The target is a polymerase nucleotidyl transferase domain-containing protein: MTKIEKIKTRLREQVSYLKKQYHIKTLGIFGSYVRGEETPNSDLDILVEFESEYHFGLLTFCRLENYLSDLLGVQVDLVMKDSLKPKIGEQILSEVIYL

The starting antibody Fv, numbered sequentially along each chain: VH: QVQLQQSGAELAKPGASVNLSCKASGYTFTDFDIHWVKQRPGQGLEWIGYIDPYNGEKSYNQQFKDKATLTADKSSSTAYMQLSRLTYEDSSVYYCARFDYYRSPFYKRSVVWGTGTTVTVSS VL: DVLMTQIPLSLPVSLGDQASISCRSSQNLSNRFSNTYLEWYLQKPGQSPKLLIYKVSKRASGVPDRFSGSGSGTDFTLKISRVEAEDLGVYYCFQLQYLPPTFGSGTKLEIK

Predicted starting complex, target first:
Amino acid sequence: MTKIEKIKTRLREQVSYLKKQYHIKTLGIFGSYVRGEETPNSDLDILVEFESEYHFGLLTFCRLENYLSDLLGVQVDLVMKDSLKPKIGEQILSEVIYL
Amino acid sequence: QVQLQQSGAELAKPGASVNLSCKASGYTFTDFDIHWVKQRPGQGLEWIGYIDPYNGEKSYNQQFKDKATLTADKSSSTAYMQLSRLTYEDSSVYYCARFDYYRSPFYKRSVVWGTGTTVTVSS
Amino acid sequence: DVLMTQIPLSLPVSLGDQASISCRSSQNLSNRFSNTYLEWYLQKPGQSPKLLIYKVSKRASGVPDRFSGSGSGTDFTLKISRVEAEDLGVYYCFQLQYLPPTFGSGTKLEIK
């Protein structure tokens, strides 16, 4: 199995837990790992959207980001969908693989 | 422009309580946590706790859980910290701060600190 | 609680010098894959603290490139390549890896 295939498998195993525990609406992978351009030092980019009524703070965000990093065996950059700038957001949304 | 305006200096006696305010402007108050930090002269900074103004969720540093009470009023965009049973050790400057979370690698992290409120406890 | 120890407590410099400030944590703030939430703040006299560095080495908005952060595990360093007058004040490291978040004791950067 390729590294990205292992990552997808592990993340899919946790999707129900993550959606319930963190009120996640959508979860996806994008960036260098999706484009096949990753290096050994590349972070894994994960796009997240939370349910509209859910709110969380800095400490919860940090815990989730590091939970995912530990789970997947790679440093995760967790990116909120609602924080995307228009131009770069279009690029990300065109390549994202939702789980 | 994001600002956190804190209430003015407080002079109190031992055993009293004070209520410190932190009025937010320039952003949607309920979108971010408000954190509180104590600074004694010459002793650096101590994290007290935070409150999420959206739902009232809060957490305290254990050493402050019986000292500080955090609340927030959505209608006035104001966070509050009550300090109870004041002692001389509570004499400090108290800051509120909006600690933005790491939303995106495309934006640099920012932290906005309040103006600070000096509390002096003396008999 | 994670104890953050800063060295030195006071650092006298001449303008234009390089400065180096150490911060050591009582617990490992890194593991192989996680982010390390270690920050540096500057507090100038009479002012609120200002964020300089986050996640060990990332500069906050408006922070000049003469500031750099490095480190891992329990050992972290802030360097200023050429000290300017506006750099004087007290520097704090801050960890938010573990609850409660904790500050270092501070390092005062001052003129010789």
């Amino acid at each position: 199995m390729t590294k990205i295939e292992k990552i997808k498998t592990r993340l899919r195993e946790q999707v129900s837990y993550l959606k319930k525990q963190y009120h996640i609406k959508t979860l996806g992978i994008f960036g260098s790992y999706v484009r096949g351009e990753e290096t050994p030092n590349s972070d894994l980019d994960i796009l997240v959207e939370f349910e509209s009524e859910y709110h969380f703070g800095l400490l919860t965000f940090c815990r989730l980001e590091n939970y995912l990093s530990d789970l997947l065996g790679v440093q995760v950059d967790l990116v909120m969908k609602d924080s995307l700038k228009p131009k770069i957001g279009e690029q990300i949304l065109s390549e994202v693989i939702y789980l | 422009q994001v600002q956190l305006q804190q209430s003015g200096a407080e002079l109190a006696k031992p055993g009293a309580s004070v209520n410190l305010s932190c009025k937010a402007s320039g952003y949607t108050f309920t979108d971010f946590d408000i954190h509180w930090v104590k600074q004694r002269p010459g002793q650096g900074l101590e994290w007290i706790g935070y409150i999420d103004p959206y739902n009232g969720e809060k957490s305290y540093n254990q050493q402050f859980k019986d000292k500080a009470t955090l609340t927030a009023d959505k209608s006035s965009s104001t966070a509050y910290m009550q300090l109870s049973r004041l002692t001389y050790e509570d004499s400090s400057v108290y800051y509120c701060a909006r600690f933005d979370y790491y939303r995106s690698p495309f934006y640099k992290r920012s932290v906005v600190w309040g103006t600070g409120t000096t509390v002096t406890v003396s008999s | 609680d994670v104890l953050m120890t800063q060295i030195p407590l006071s650092l006298p410099v001449s303008l234009g010098d390089q400065a180096s400030i150490s911060c050591r944590s009582s617990q490992n703030l890194s593991n192989r894959f996680s982010n390390t939430y270690l920050e540096w703040y500057l507090q100038k006299p009479g002012q609120s603290p200002k964020l300089l560095i986050y996640k060990v080495s990332k500069r906050a908005s408006g922070v000049p490139d003469r500031f750099s952060g490095s480190g891992s595990g329990t050992d972290f360093t802030l360097k200023i390549s050429r000290v300017e007058a506006e750099d004087l004040g007290v520097y704090y490291c801050f960890q938010l890896q573990y609850l409660p978040p904790t500050f270092g004791s501070g390092t005062k950067l001052e003129i010789k």

None of these binders has been made or tested, so all structures and outcomes are computed predictions.

Round 1. What does heavy-chain Y54->F / light-chain F33->Y do?

Result: The pair ranks higher than the start and becomes the working design. Heavy-chain residue 54 still rests on target H55, and light-chain residue 33 on target S69, G73 and V74. One ring loses a hydroxyl and the other gains one, but the unchanged contacts do not explain the improvement.

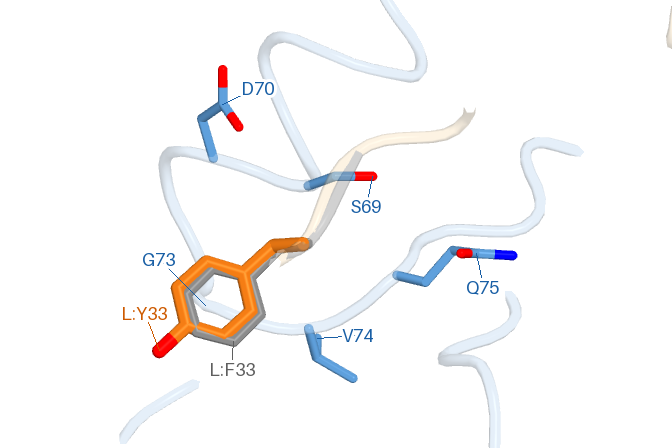
Light-chain F33->Y near target S69, G73 and V74, with the old side chain gray, the new one orange and target residues blue. These views use one predicted model apiece and draw its polar contacts as dashes; the discussion ignores those that don't recur across predictions.

Round 2. How does heavy-chain Y102->E / Y107->T fare?

Result: The ranking is about level, and the working design stays. E102 trades packing against target L58, F61 and C62 for a position near the like-charged D77, while T107 loses target S83 and K85. These changes look unfavorable and leave the tie unexplained.

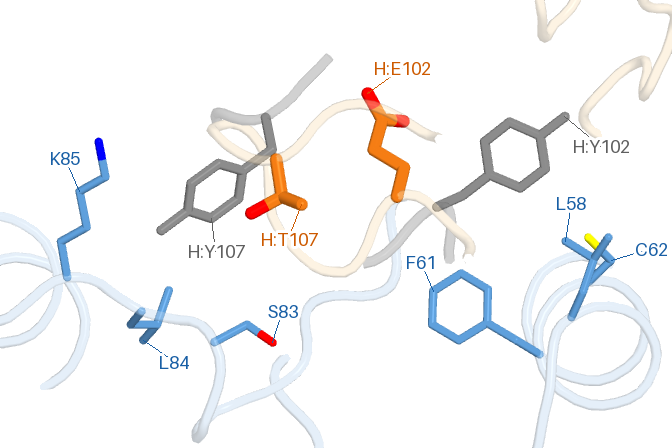
Heavy-chain Y102->E / Y107->T with target L58, F61, C62, S83 and K85.

Round 3. What follows from heavy-chain P105->K?

Result: It is predicted to stabilize the complex and is kept. Proline lay against target V79, whereas K105 forms a salt bridge with target D45, and both touches D77 and hydrogen-bonds to it through its own backbone. A long, positive side chain probably suits this acidic patch.

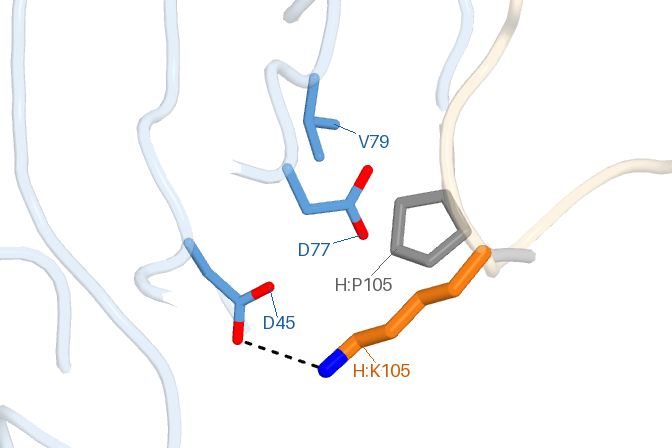
Heavy-chain P105->K with target D45, D77 and V79.

Round 4. What about heavy-chain Y101->H / light-chain Y33->E?

Result: The modelled interaction gets much weaker, so both are dropped. H101 keeps target L58 and adds G57 but loses F61 and M80. E33 leaves target S69, G73 and V74, although light-chain R32 gains a salt bridge to target D43. Either lost tyrosine could be responsible.

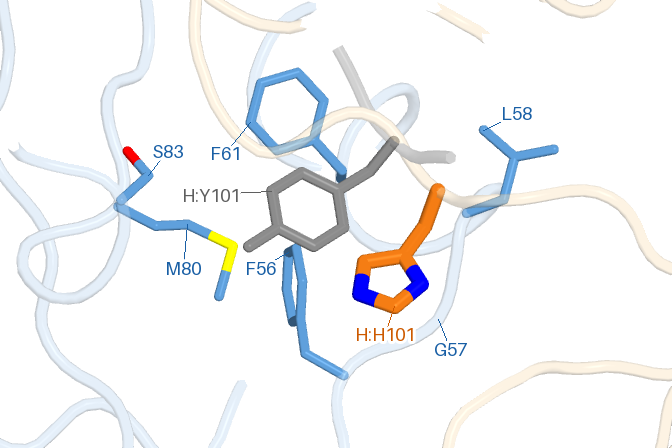
Heavy-chain Y101->H with target G57, L58, F61 and M80.

Round 5. What does heavy-chain Y101->N do?

Result: This variant is predicted to bind more tightly and becomes the working design. N101 gives up target M80, retains L58 and F61, and adds a hydrogen bond to the F56 backbone. That bond from a compact amide plausibly outweighs the lost ring packing.

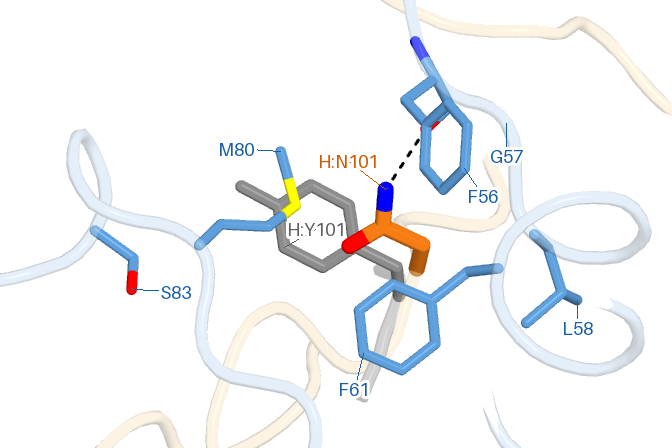
Heavy-chain Y101->N with target F56, L58, F61 and M80.

Round 6. How does heavy-chain F54->Y / K105->P fare?

Result: It ranks far lower and is discarded. No reliable binding arrangement emerges, so the new contacts are unknown. F54 had touched target E53, and K105 target D45 and D77. Proline cannot keep the D45 salt bridge, a likely cost, though this round does not separate the substitutions.

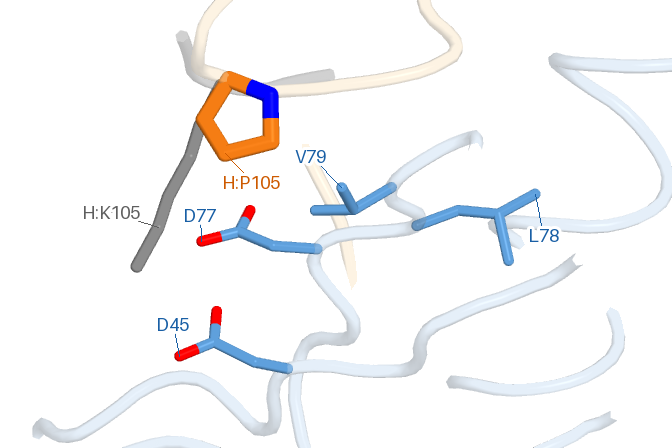
Heavy-chain K105->P, overlaid on the earlier design's pose, with target D45 and D77.

Round 7. What happens with heavy-chain D52->Y?

Result: The substitution is predicted to destabilize the complex and is not kept. Aspartate hydrogen-bonded to target H55, whereas tyrosine lies across target H55, F56 and G57. Heavy-chain D31 also loses its backbone bond to that histidine. The ring's broader contact apparently fails to compensate.

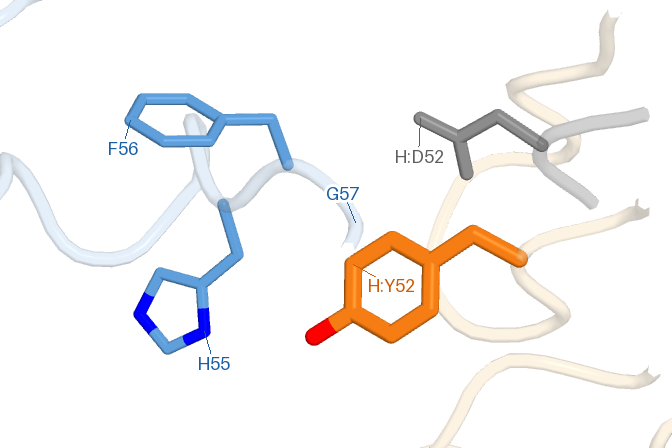
Heavy-chain D52->Y with target H55, F56 and G57.

Round 8. What about heavy-chain D33->Y / light-chain K55->N?

Result: Predicted binding is much weaker, and the working design stands. D33 had hydrogen-bonded to target H55, and K55 formed a salt bridge with target E65. Removing either charge might matter, but the variant cannot be placed on the target with confidence.

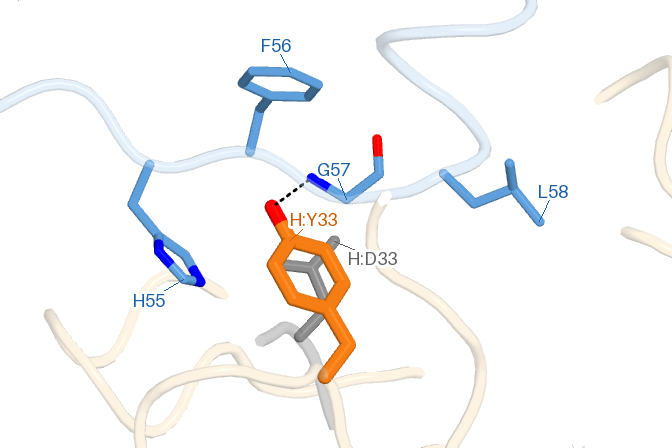
Heavy-chain D33->Y with target H55, G57 and L58.

Round 9. What does heavy-chain R109->H do?

Result: The modelled interaction is essentially unchanged, so arginine stays. Histidine loses arginine's contact with target L58, but heavy-chain R103 picks up that leucine and heavy-chain K105 gains a salt bridge to target D77. These shifts may offset the loss.

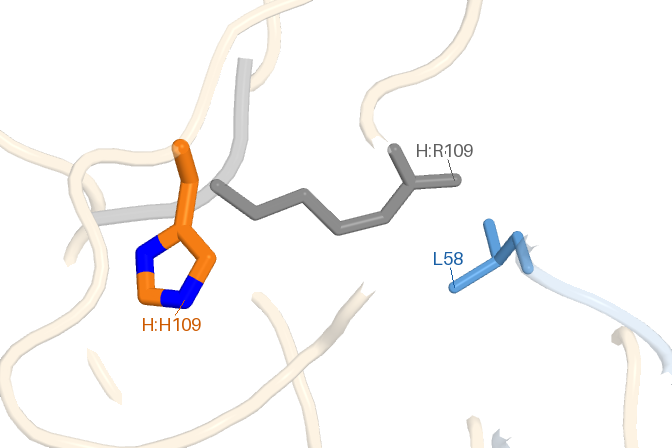
Heavy-chain R109->H with target L58.

Round 10. How does heavy-chain N101->F / light-chain N35->Y fare?

Result: The pair is predicted to destabilize the complex greatly and is dropped. F101 still touches target L58 and F61 but cannot bond to the F56 backbone. Y35 keeps a hydrogen bond to target Q75 and adds one to D77, while losing those to E65, N66 and the V76 backbone. Short amides may fit these polar partners better, though neither substitution is isolated.

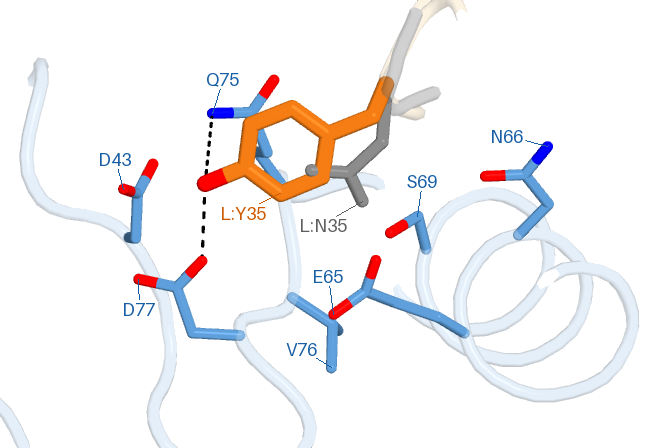
Light-chain N35->Y with target E65, N66, Q75, V76 and D77.

Round 11. What follows from light-chain Y33->N?

Result: It ranks far lower, so tyrosine stays. The ring covered target S69, G73 and V74, while asparagine only grazes S69 and Q75. Neighboring light-chain S34 also loses its hydrogen bond to target D70. This patch seems to need a broad packing surface.

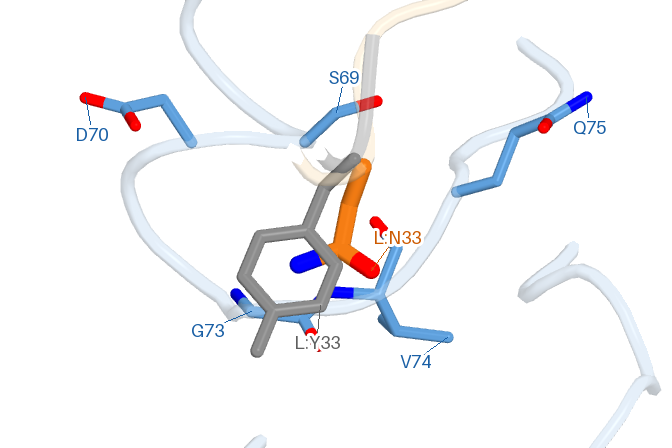
Light-chain Y33->N with target S69, G73, V74 and Q75.

Round 12. What happens with light-chain Y33->H?

Result: The variant is predicted to bind much more weakly and is set aside. Histidine still touches target G73 and V74, and forms hydrogen bonds with S69 and G73, but no longer packs against S69. Polar bonds apparently cannot replace the larger, more hydrophobic ring of tyrosine or phenylalanine.

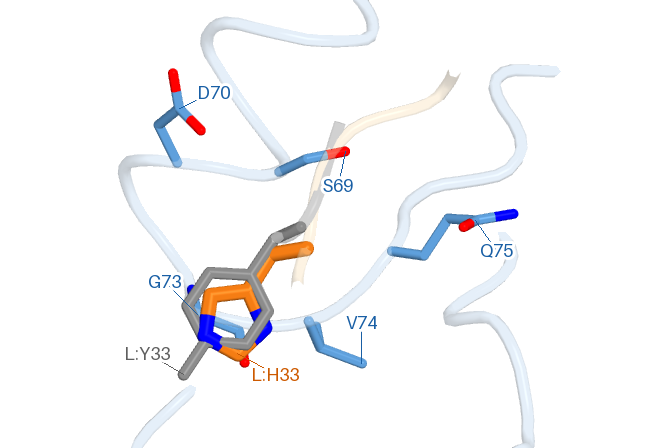
Light-chain Y33->H with target S69, G73 and V74.

Round 13. What about heavy-chain R109->S?

Result: The modelled interaction gets weaker, and arginine is retained. Serine loses target L58, but so did the tolerated histidine. The difference may lie nearby: here heavy-chain Y102 lets go of target C62, and heavy-chain R103 loses its backbone pairing with target M80. A larger residue at 109 may help support this loop.

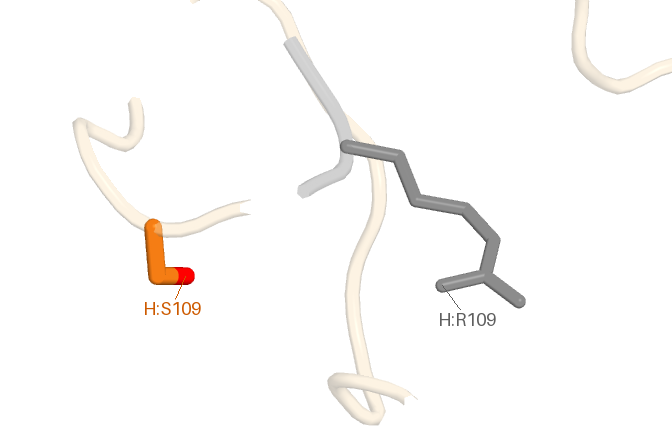
Heavy-chain R109->S, with the old binder overlaid on the new pose and no target residue near enough to draw.

Round 14. What does light-chain L96->S do?

Result: It is predicted to destabilize the complex markedly and is discarded. Leucine sat against target L58, whereas serine merely brushes L59. Heavy-chain N101 loses target L58 too. A small polar side chain probably leaves these hydrophobic residues poorly covered.

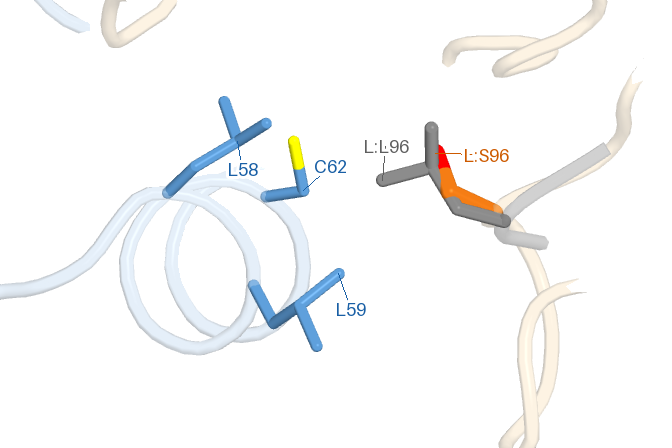
Light-chain L96->S with target L58, L59 and C62.

Round 15. How does heavy-chain F99->S / F106->Y fare?

Result: The pair ranks higher and joins the working design. S99 retains little of phenylalanine's contact with target L58, and Y106 keeps target L84, I88 and I92 while losing V79. The contacts do not account for the gain, and neither substitution can be credited alone.

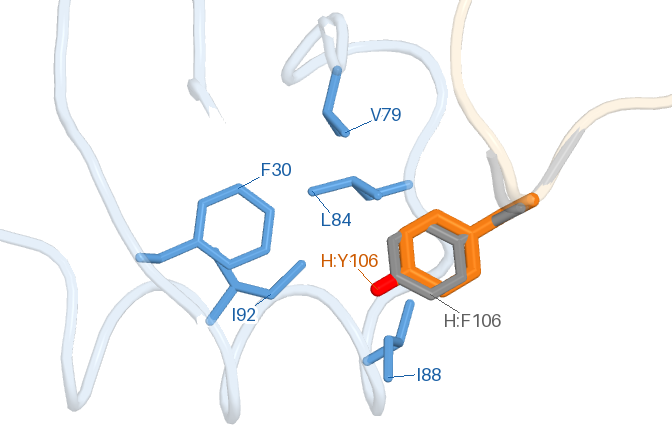
Heavy-chain F106->Y with target V79, L84, I88 and I92.

Round 16. What happens with heavy-chain D52->L?

Result: Predicted binding is about the same, so aspartate remains. Leucine exchanges the hydrogen bond to target H55 for packing against H55 and F56, and heavy-chain E57 gains a bond to target T60. Aspartate's bond thus seems replaceable, and tyrosine's poorer showing may reflect its bulk.

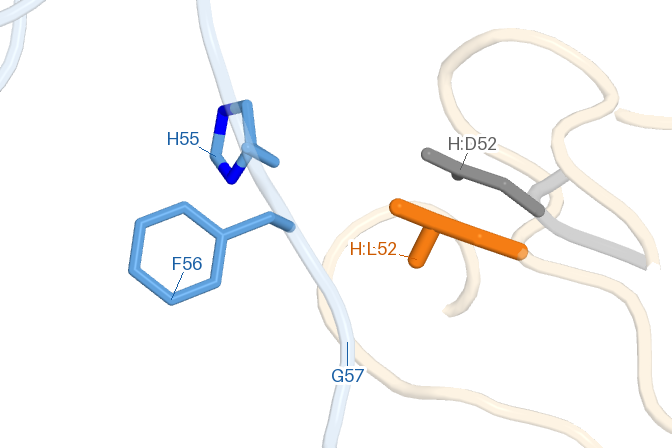
Heavy-chain D52->L with target H55, F56 and G57.

Round 17. What follows from heavy-chain K105->P / light-chain N35->Y?

Result: The variant ranks far lower and is dropped. Its placement is too uncertain to assign contacts. K105 had paired with target D45, and N35 had hydrogen-bonded to target N66 and the V76 backbone. Disturbing either site could explain the decline.

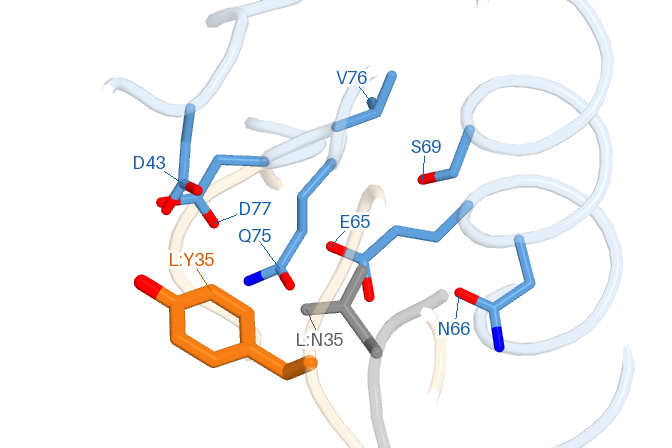
Light-chain N35->Y, overlaid on the earlier design's pose, with target E65, N66, Q75 and V76.

Round 18. What about heavy-chain F54->D / K105->I?

Result: The modelled interaction gets far weaker, and neither is kept. The variant has no dependable modelled position. Aspartate would put negative charge where F54 touched target E53 and H55, and isoleucine cannot form a salt bridge with target D45. Both plausibly mismatch their acidic neighbors.

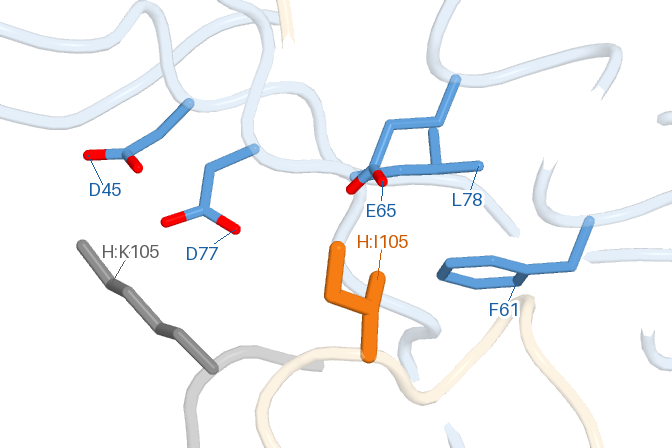
Heavy-chain K105->I, overlaid on the earlier design's pose, with target D45 and D77.

Which design is best overall?

The working design from round 15 ranks far higher than the start. It carries heavy-chain Y54->F / F99->S / Y101->N / P105->K / F106->Y and light-chain F33->Y.

Its sequence: VH: QVQLQQSGAELAKPGASVNLSCKASGYTFTDFDIHWVKQRPGQGLEWIGYIDPFNGEKSYNQQFKDKATLTADKSSSTAYMQLSRLTYEDSSVYYCARSDNYRSKYYKRSVVWGTGTTVTVSS VL: DVLMTQIPLSLPVSLGDQASISCRSSQNLSNRYSNTYLEWYLQKPGQSPKLLIYKVSKRASGVPDRFSGSGSGTDFTLKISRVEAEDLGVYYCFQLQYLPPTFGSGTKLEIK

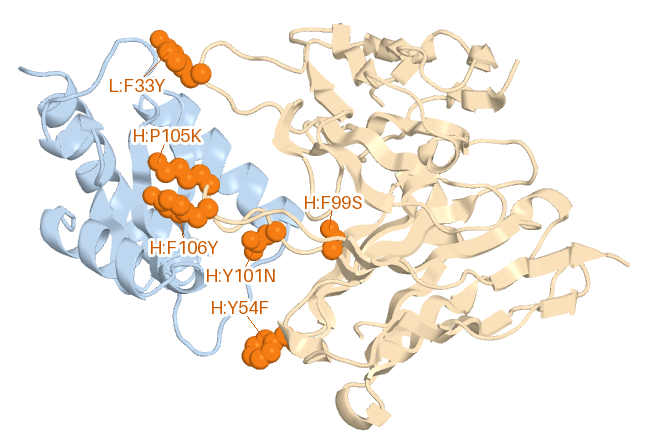
The whole final complex, with the target pale blue, the binder pale orange and side chains that differ from the start as orange spheres.

What does this target want from a binder?

On the heavy chain, the predictions favor lysine at 105, facing target D45 and D77, and asparagine at 101, reaching the target F56 backbone. Each improves the ranking on its own. The best design also sets aromatic rings at heavy-chain 106, against target L84, I88 and I92, and at heavy-chain 54, against target E53 and H55, though these change only in pairs.

On the light chain, they favor tyrosine or phenylalanine at 33 over target S69, G73 and V74, and hydrophobic leucine at 96 against target L58 and L59. Paired substitutions suggest, less firmly, keeping light-chain N35 for its hydrogen bonds and light-chain K55 opposite target E65.

Heavy-chain 52 tolerates leucine, 109 tolerates histidine, and 102 and 107 can lose their rings together. The predictions disfavor tyrosine at heavy-chain 52, serine at heavy-chain 109, smaller polar residues at light-chain 33 or 96, and every tried combination that removes the positive charge at heavy-chain 105.